Several arginines crowd this site on an ArsR/SmtB family transcription factor, beside a leucine, a valine and a methionine. Arginine ends in a positive charge but has a greasy stem, so a binder must somehow divide its surface between charge pairing and nonpolar packing.

Target: MTAAGAIEARPPSIATEAQSLVFTALSDATRRAIIERLASNGPMTVGRLSEPFAVSAPAISRHLRVLEMAGLVTRSVDRQWRICTLELDNLKAARAWLDRVVHTGT

Starting binder, a 91-residue minibinder: MKELLERLKQPLTDEEADKVIEELAKEIIKEAGEEFEDMKDIEEKKKEVKEFMWTPLGIMELVLKPKIAKRLYKRAEKEYEKYVKEVEKKQ

This is the structural model for those sequences.
Amino acid sequence: MTAAGAIEARPPSIATEAQSLVFTALSDATRRAIIERLASNGPMTVGRLSEPFAVSAPAISRHLRVLEMAGLVTRSVDRQWRICTLELDNLKAARAWLDRVVHTGT
Amino acid sequence: MKELLERLKQPLTDEEADKVIEELAKEIIKEAGEEFEDMKDIEEKKKEVKEFMWTPLGIMELVLKPKIAKRLYKRAEKEYEKYVKEVEKKQ
């Protein structure tokens, strides 16, 4: 077993930057609830996605933009409808990092 | 927008960086204007476009060098003022 403290944080990389954006996006309760709703229901319109939230439509737009920039949501146009779809790859990468830290700290 | 952001992370001359910053700032304002294109109240539209543009700028600040981020903020403010003038002309 290696000496305590032998493992340092990994060097900065593109993956590290993407991870920072993901954790920033996850820091807000409304954004976490949006993710949960998309995970439970699959792709849906922005209008339908927004229904249970007691925040303004512009505030929802800003939340969705944060999620998009973190790579957690994509928005597409189907005719006149904007469709929000959950993207899992960056969530899985963040989960993998958490799993590594938890396992090492055991 | 993602492509331009990635170019700003690469080594660039000052001239190259200025061009990418200009293009990125224009895209940020264009996207914000499109998000609220259907809003009829002009004063509310200007307010919401301004609020919306700070979302990508705040996120980009997390991944850009501080000097580049400051230059981008300044250019985005200029592009927002151009947007305001264009919206007011169409009324």
């Amino acid at each position: 077993m290696t000496a305590a403290g032998a493992i340092e944080a990994r060097p900065p990389s593109i993956a590290t930057e993407a991870q920072s954006l993901v954790f920033t996006a996850l820091s807000d309760a409304t954004r976490r609830a949006i993710i949960e709703r998309l995970a439970s229901n699959g792709p849906m319109t922005v209008g339908r996605l927004s229904e249970p939230f007691a925040v303004s439509a512009p505030a929802i737009s800003r939340h969705l933009r944060v999620l998009e920039m973190a790579g957690l949501v994509t928005r597409s146009v189907d005719r006149q409808w904007r469709i929000c779809t959950l993207e899992l790859d960056n969530l899985k990468a963040a989960r993998a990092w958490l799993d590594r830290v938890v396992h090492t700290g055991t | 927008m993602k492509e331009l952001l990635e170019r700003l992370k690469q080594p660039l001359t000052d001239e190259e960086a200025d061009k990418v910053i200009e293009e990125l700032a224009k895209e940020i304002i264009k996207e914000a204007g499109e998000e609220f294109e259907d809003m009829k109240d002009i004063e509310e539209k200007k307010k919401e476009v301004k609020e919306f543009m700070w979302t990508p700028l705040g996120i980009m600040e997390l991944v850009l060098k501080p000097k580049i981020a400051k230059r981008l903020y300044k250019r985005a403010e200029k592009e927002y003022e151009k947007y305001v003038k264009e919206v007011e002309k169409k009324q």

All structures and changes in binding here come from computation, with nothing measured. Each candidate is compared with the parent, the best design so far. Residues are the binder's unless assigned to the target.

## Candidate 1

Tell me whether E51N compromises binding.

Prediction: Yes, it does. In the parent, E51 on helix 3 packs against target R62. Asparagine is shorter and uncharged, but the candidate has no reliable pose to show whether either difference matters.

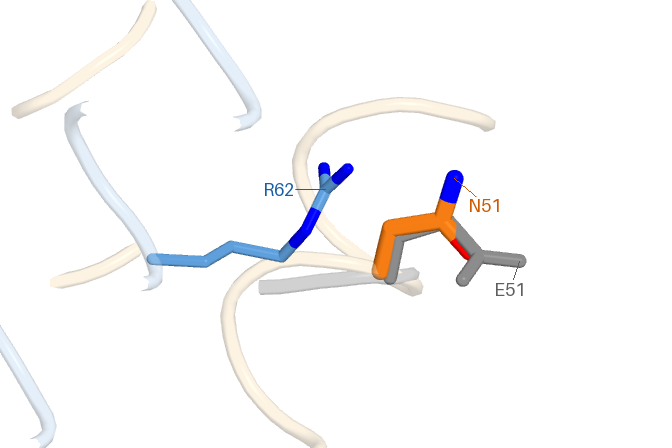
E51N near target R62, overlaid on the parent's pose, with the old side chain gray, the new one orange and the target blue. The close-ups each come from a single predicted structure, whose polar contacts are dashed; the description keeps to bonds found in a majority of the models.

## Candidate 2

M60A would impair recognition of the target. True?

Prediction: True, recognition suffers. M60 on helix 3 lies against target M69, a nonpolar contact that alanine may be too short to keep. The model settles on no dependable placement.

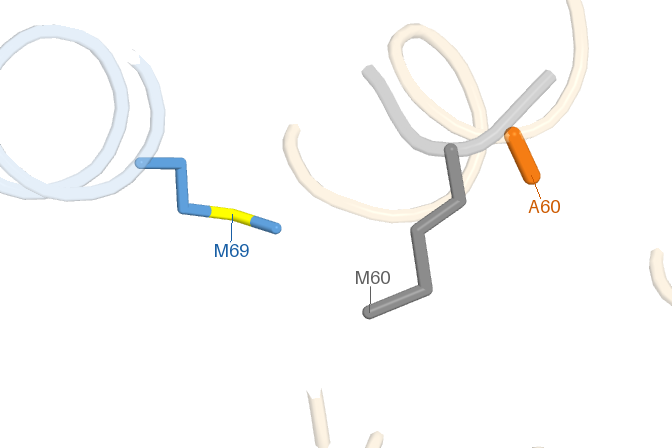
M60A with target M69.

## Candidate 3

Say what M1Y does to the interaction.

Prediction: It loosens it. M1, in the terminal loop, only grazes target R65, and the tyrosine version cannot be placed with confidence. So faint a contact does not explain the loss.

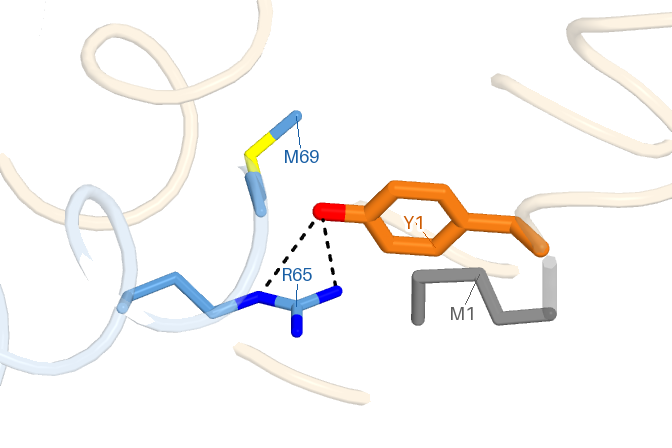
M1Y with target R65 and M69.

## Candidate 4

Tighter or looser binding after F52N?

Prediction: Looser. The F52 ring on helix 3 rests against target S61, R62 and R65. A small polar amide probably cannot replace that broad surface, and the pose becomes uncertain.

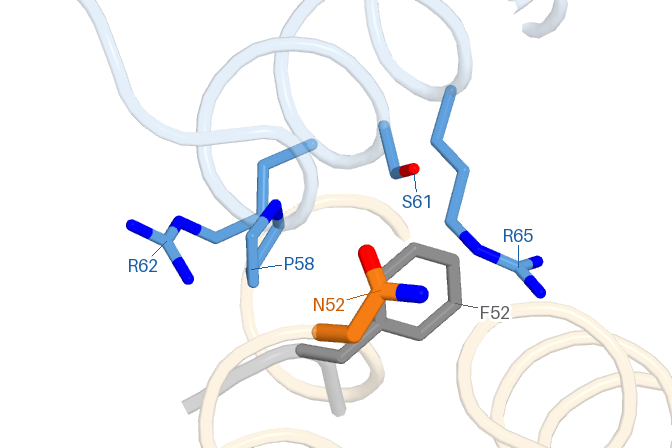
F52N with target P58, S61, R62 and R65.

## Candidate 5

Could you say whether the binder attaches better after E61R?

Prediction: Yes, it attaches better. Neither side chain at this helix 3 position touches the target steadily, and T55 loses its packing on target V66, so the contacts leave the gain unexplained. E61R is carried forward.

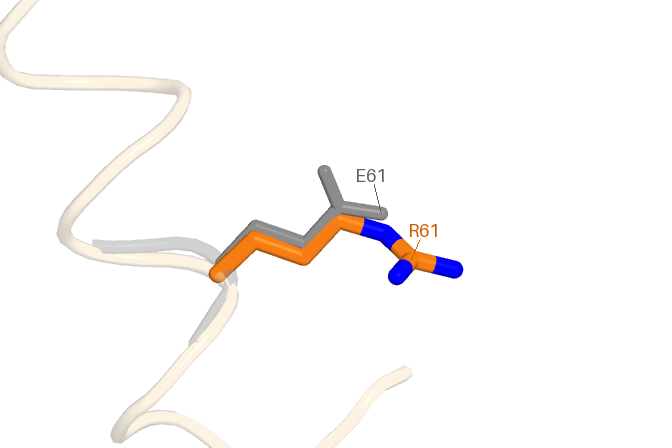
E61R, with no target residue close enough to draw.

## Candidate 6

Tell me whether E51N+P56D+K74N compromises binding.

Prediction: It doesn't; it strengthens it greatly. On helix 3, P56 lay against target M69, whereas D56 packs on target R65 and forms a salt bridge with it. N51 keeps the contact with target R62, position 74 on helix 4 has no steady contact before or after, and L62 picks up packing on target L21.

The new charge pair is a plausible cause, though nothing isolates it. E51N, unfavorable alone in an earlier parent, is carried forward with the other two changes.

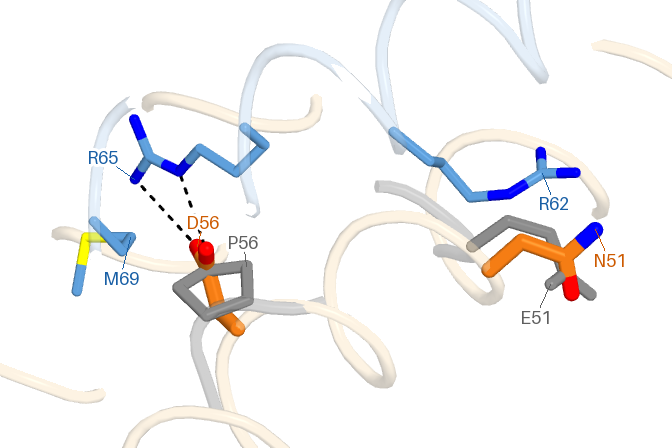
P56D and E51N with target R62, R65 and M69.

## Candidate 7

E35N would impair recognition. True?

Prediction: True, it is impaired. E35 on helix 2 packs against target S61, hydrogen-bonds to it and forms a salt bridge with target R75. N35 keeps only the hydrogen bond, and T55 slips off target R65. Glutamate's charge and reach appear to matter.

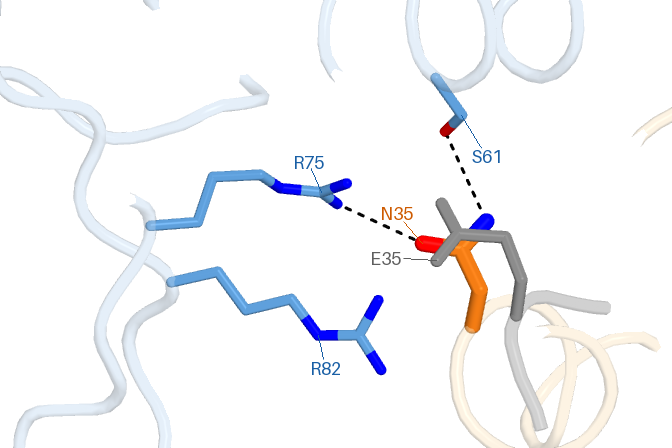
E35N with target S61, R75 and R82.

## Candidate 8

Say what E31I+N51Q+L62G does to the interaction.

Prediction: It loosens it. On helix 2, I31 merely brushes target R65, where E31 made a salt bridge. On helix 3, Q51 still packs on target R62, but G62 gives up leucine's contacts with target L21 and T24. T55 and M60 also lose their packing on target R65 and M69, respectively. Either the lost charge pair or the lost leucine could be responsible.

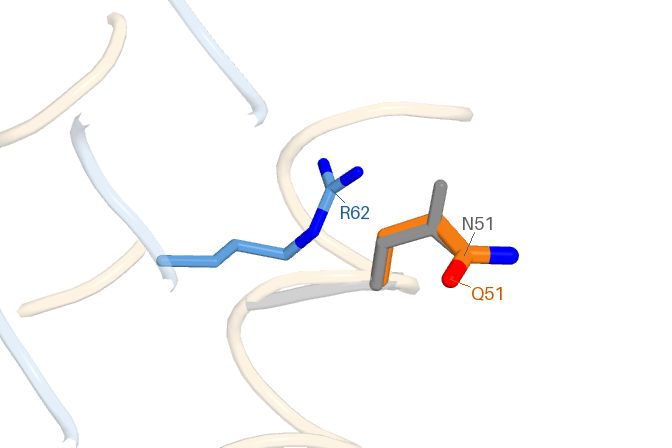
N51Q with target R62.

## Candidate 9

Tighter or looser after E31D+D56V+M60F?

Prediction: Much looser, with no trustworthy pose. E31 and D56 both pair with target R65; one acid is now shortened and the other removed. A rigid ring also replaces the flexible M60 beside target M69. The three effects cannot be separated.

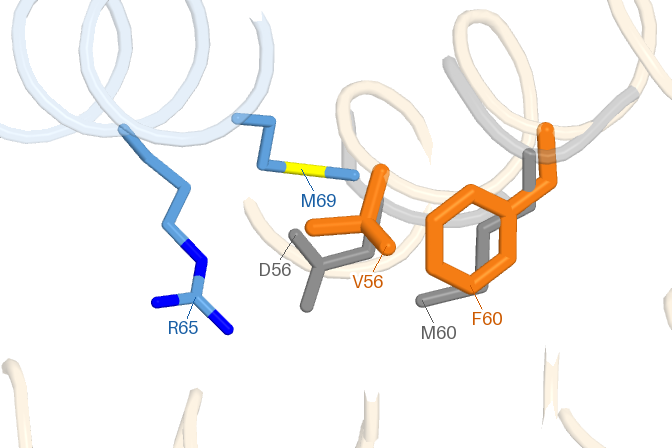
D56V and M60F with target R65 and M69.

## Candidate 10

Does the binder attach better after F52P+D56N?

Prediction: No, far less well, and its placement is unresolved. The ring against target S61, R62 and R65 is gone, as is the D56 charge that paired with that last arginine. Proline may also distort helix 3.

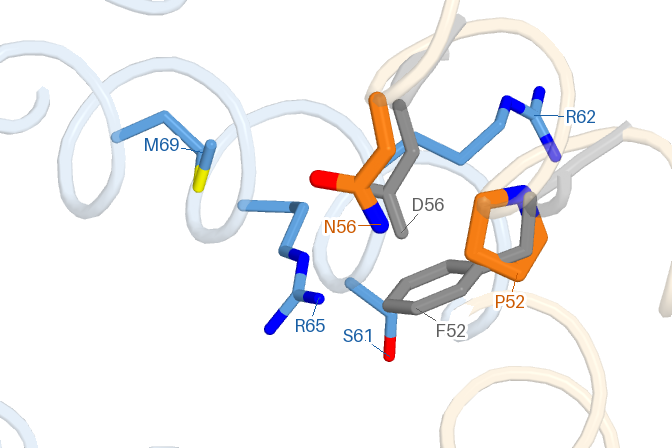
F52P and D56N, overlaid on the parent's pose, with target S61, R62, R65 and M69.

## Candidate 11

Tell me whether T55D+K65N compromises binding.

Prediction: Yes, severely. T55 on helix 3 packs against target R65, while the binder's own K65, in a loop, has no steady contact. No reliable pose emerges. An acid might seem to suit arginine, but this spot may need threonine's packing, or the loop change may be at fault.

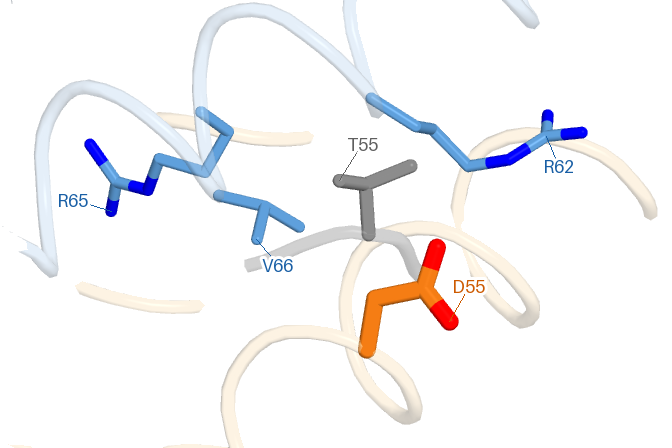
T55D with target R62, R65 and V66.

## Candidate 12

E35K would impair recognition. True?

Prediction: True, and heavily. Lysine puts a positive charge where glutamate engaged target S61 and R75. Repulsion from the arginine would fit both this result and the milder loss with neutral asparagine, although the pose is too uncertain to confirm it.

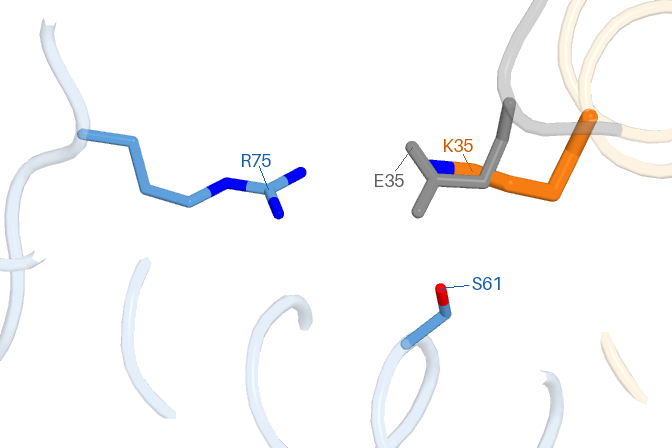
E35K with target S61 and R75.

## Candidate 13

Say what F52S does to the interaction.

Prediction: It loosens it greatly. Serine scarcely reaches target R62 and R65 and loses the ring's contact with target S61. T55 leaves target R65 as well, and new packing of V63 on target E17 does not compensate. As with asparagine, a small polar group seems to leave the arginine stems uncovered.

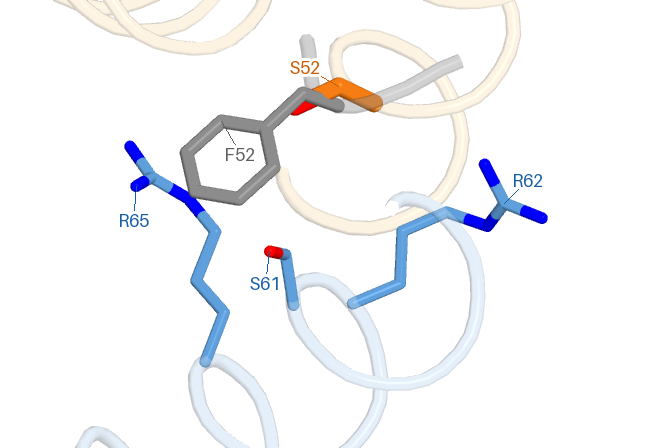
F52S with target S61, R62 and R65.

## Candidate 14

Tighter or looser after G58R+M60A?

Prediction: Tighter. Position 58 on helix 3 has no steady target contact as glycine or arginine. A60 gives up the packing on target M69, and M1 now lies against that residue. M1 may be standing in for M60, and replacing glycine may steady the helix, but both ideas are inferences. M60A was unfavorable alone in the starting design, so context evidently matters. Both changes are carried forward.

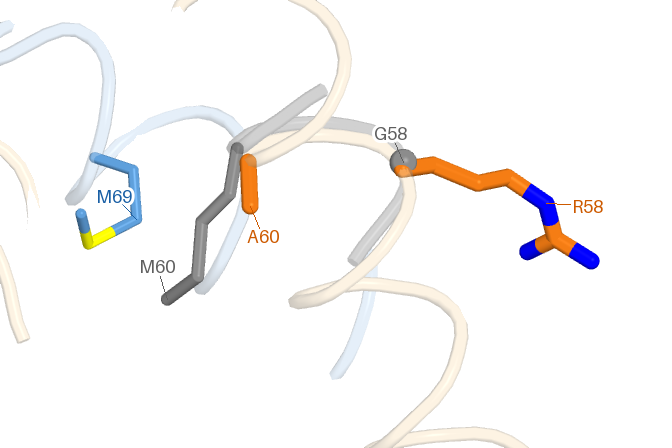
M60A and G58R with target M69.

## Candidate 15

Could you say whether the binder attaches better after K9L+F52A?

Prediction: No, much less well, and without a credible pose. Leucine cannot make the salt bridge from K9 on helix 1 to target E17, and alanine removes the ring against target S61, R62 and R65. Earlier losses at position 52 suggest that the latter could suffice.

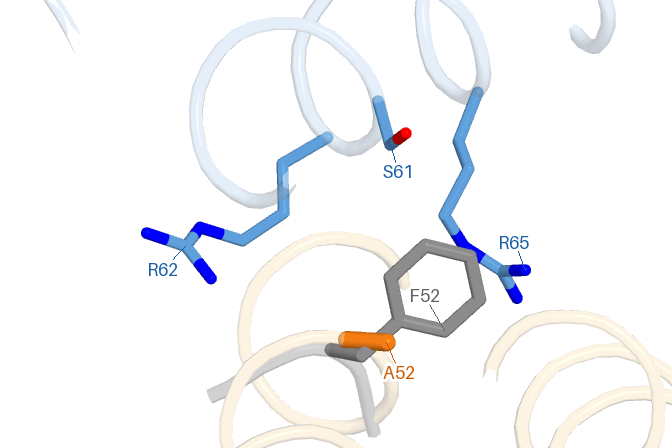
F52A with target S61, R62 and R65.

## Candidate 16

Tell me whether E31R+E35G+F36L compromises binding.

Prediction: Yes, badly. Helix 2 loses the acids that paired with target R65 and R75, gains a positive charge, and trades the ring on target P58 for leucine. A charge mismatch is likely, but no firm pose is available to apportion the effect.

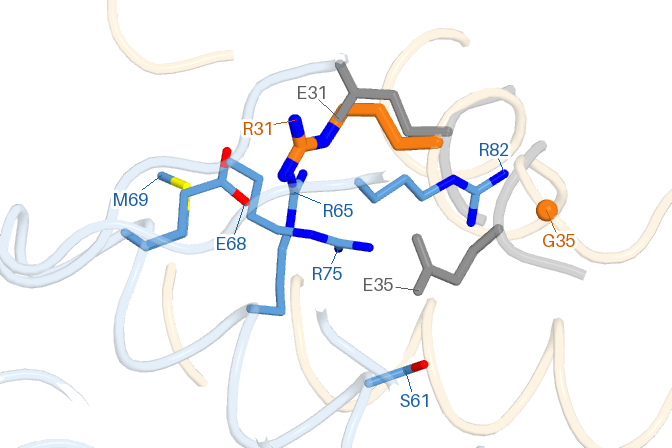
E35G and E31R, overlaid on the parent's pose, with target S61, R65, E68, M69, R75 and R82.

## Candidate 17

N51H+I59F+L62D would impair recognition. True?

Prediction: True, by a wide margin. H51 still packs on target R62. On the same helix, I59 touched target V66 and M69, while F59 touches target L21 and M69. D62 abandons target L21 and T24. V63 also leaves target L21, and K2 loses its hydrogen bond to the backbone of target E68. A charge probably suits this largely nonpolar patch poorly, though the bulkier F59 may contribute.

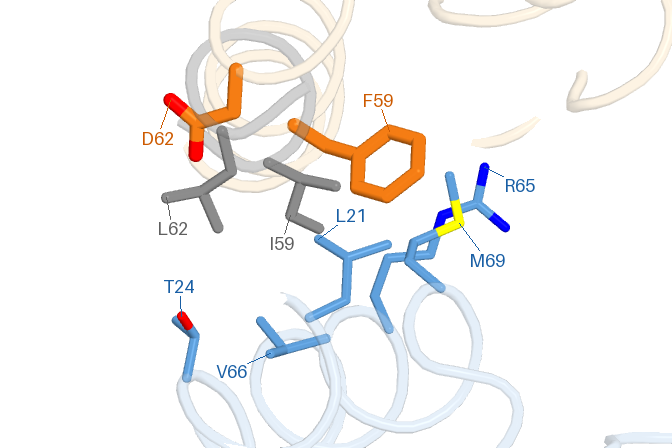
I59F and L62D with target L21, T24, R65, V66 and M69.

## Candidate 18

Say what K2G+E35L+F52Y does to the interaction.

Prediction: It loosens it greatly. On helix 1, G2 loses lysine's hydrogen bond to the target E68 backbone and hardly meets target M69, where lysine packed. L35 only skims target S61, forfeiting the hydrogen bond there and the salt bridge to target R75. Y52 preserves the ring's packing and adds a hydrogen bond to target R75, so the other changes are likelier causes; tyrosine alone is untested.

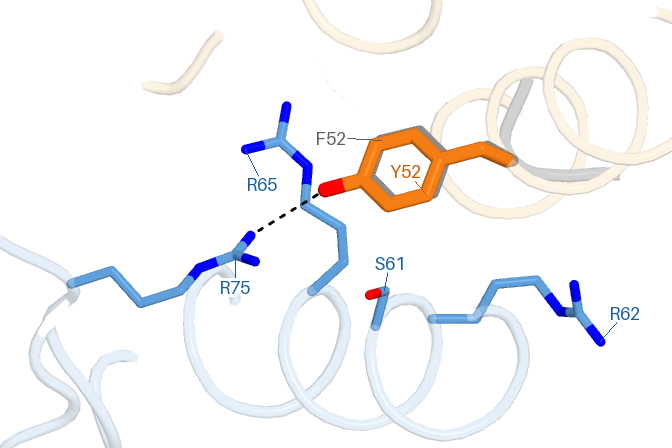
F52Y with target S61, R62, R65 and R75.

## What the target wants

The best design is candidate 14, predicted to bind far better than the start, with a confidently modelled interface. It carries E51N+P56D+G58R+M60A+E61R+K74N.

Final binder: MKELLERLKQPLTDEEADKVIEELAKEIIKEAGEEFEDMKDIEEKKKEVKNFMWTDLRIARLVLKPKIAKRLYNRAEKEYEKYVKEVEKKQ

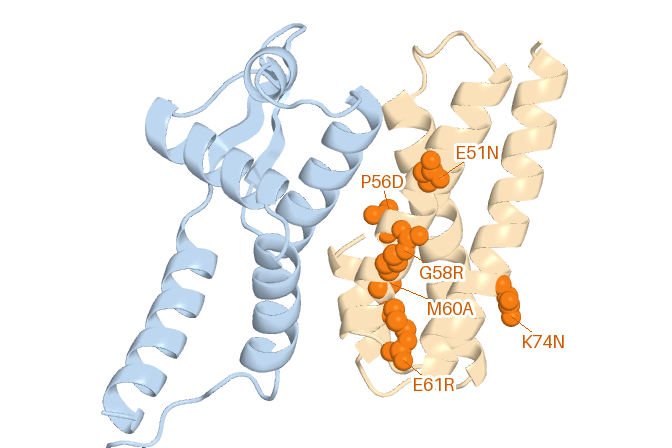
The final complex, target pale blue and binder pale orange, with side chains that differ from the start as orange spheres.

The predictions favor meeting the target's arginines with both charge and packing. Single changes support a large ring at 52, against target S61, R62 and R65, and glutamate at 35, reaching target S61 and R75. The final model also pairs E31 and D56 with target R65, E48 with target R62, and K9 with target E17, though none is tested alone.

Packing completes the modelled interface: F36 on target P58, N51 and T55 on the arginines, I59 on target V66 and M69, and L62 and V63 around target L21. M1 and K2 cover target M69, with K2 also bonding to the target E68 backbone. Arginines at 58 and 61 accompany predicted gains without steady target contact.

The predictions argue against small side chains at 52 and neutral or positive ones at 35. Less certainly, since the changes come in groups, they discourage removing the acids around target R65, placing aspartate at 55, or replacing L62 with glycine or an acid.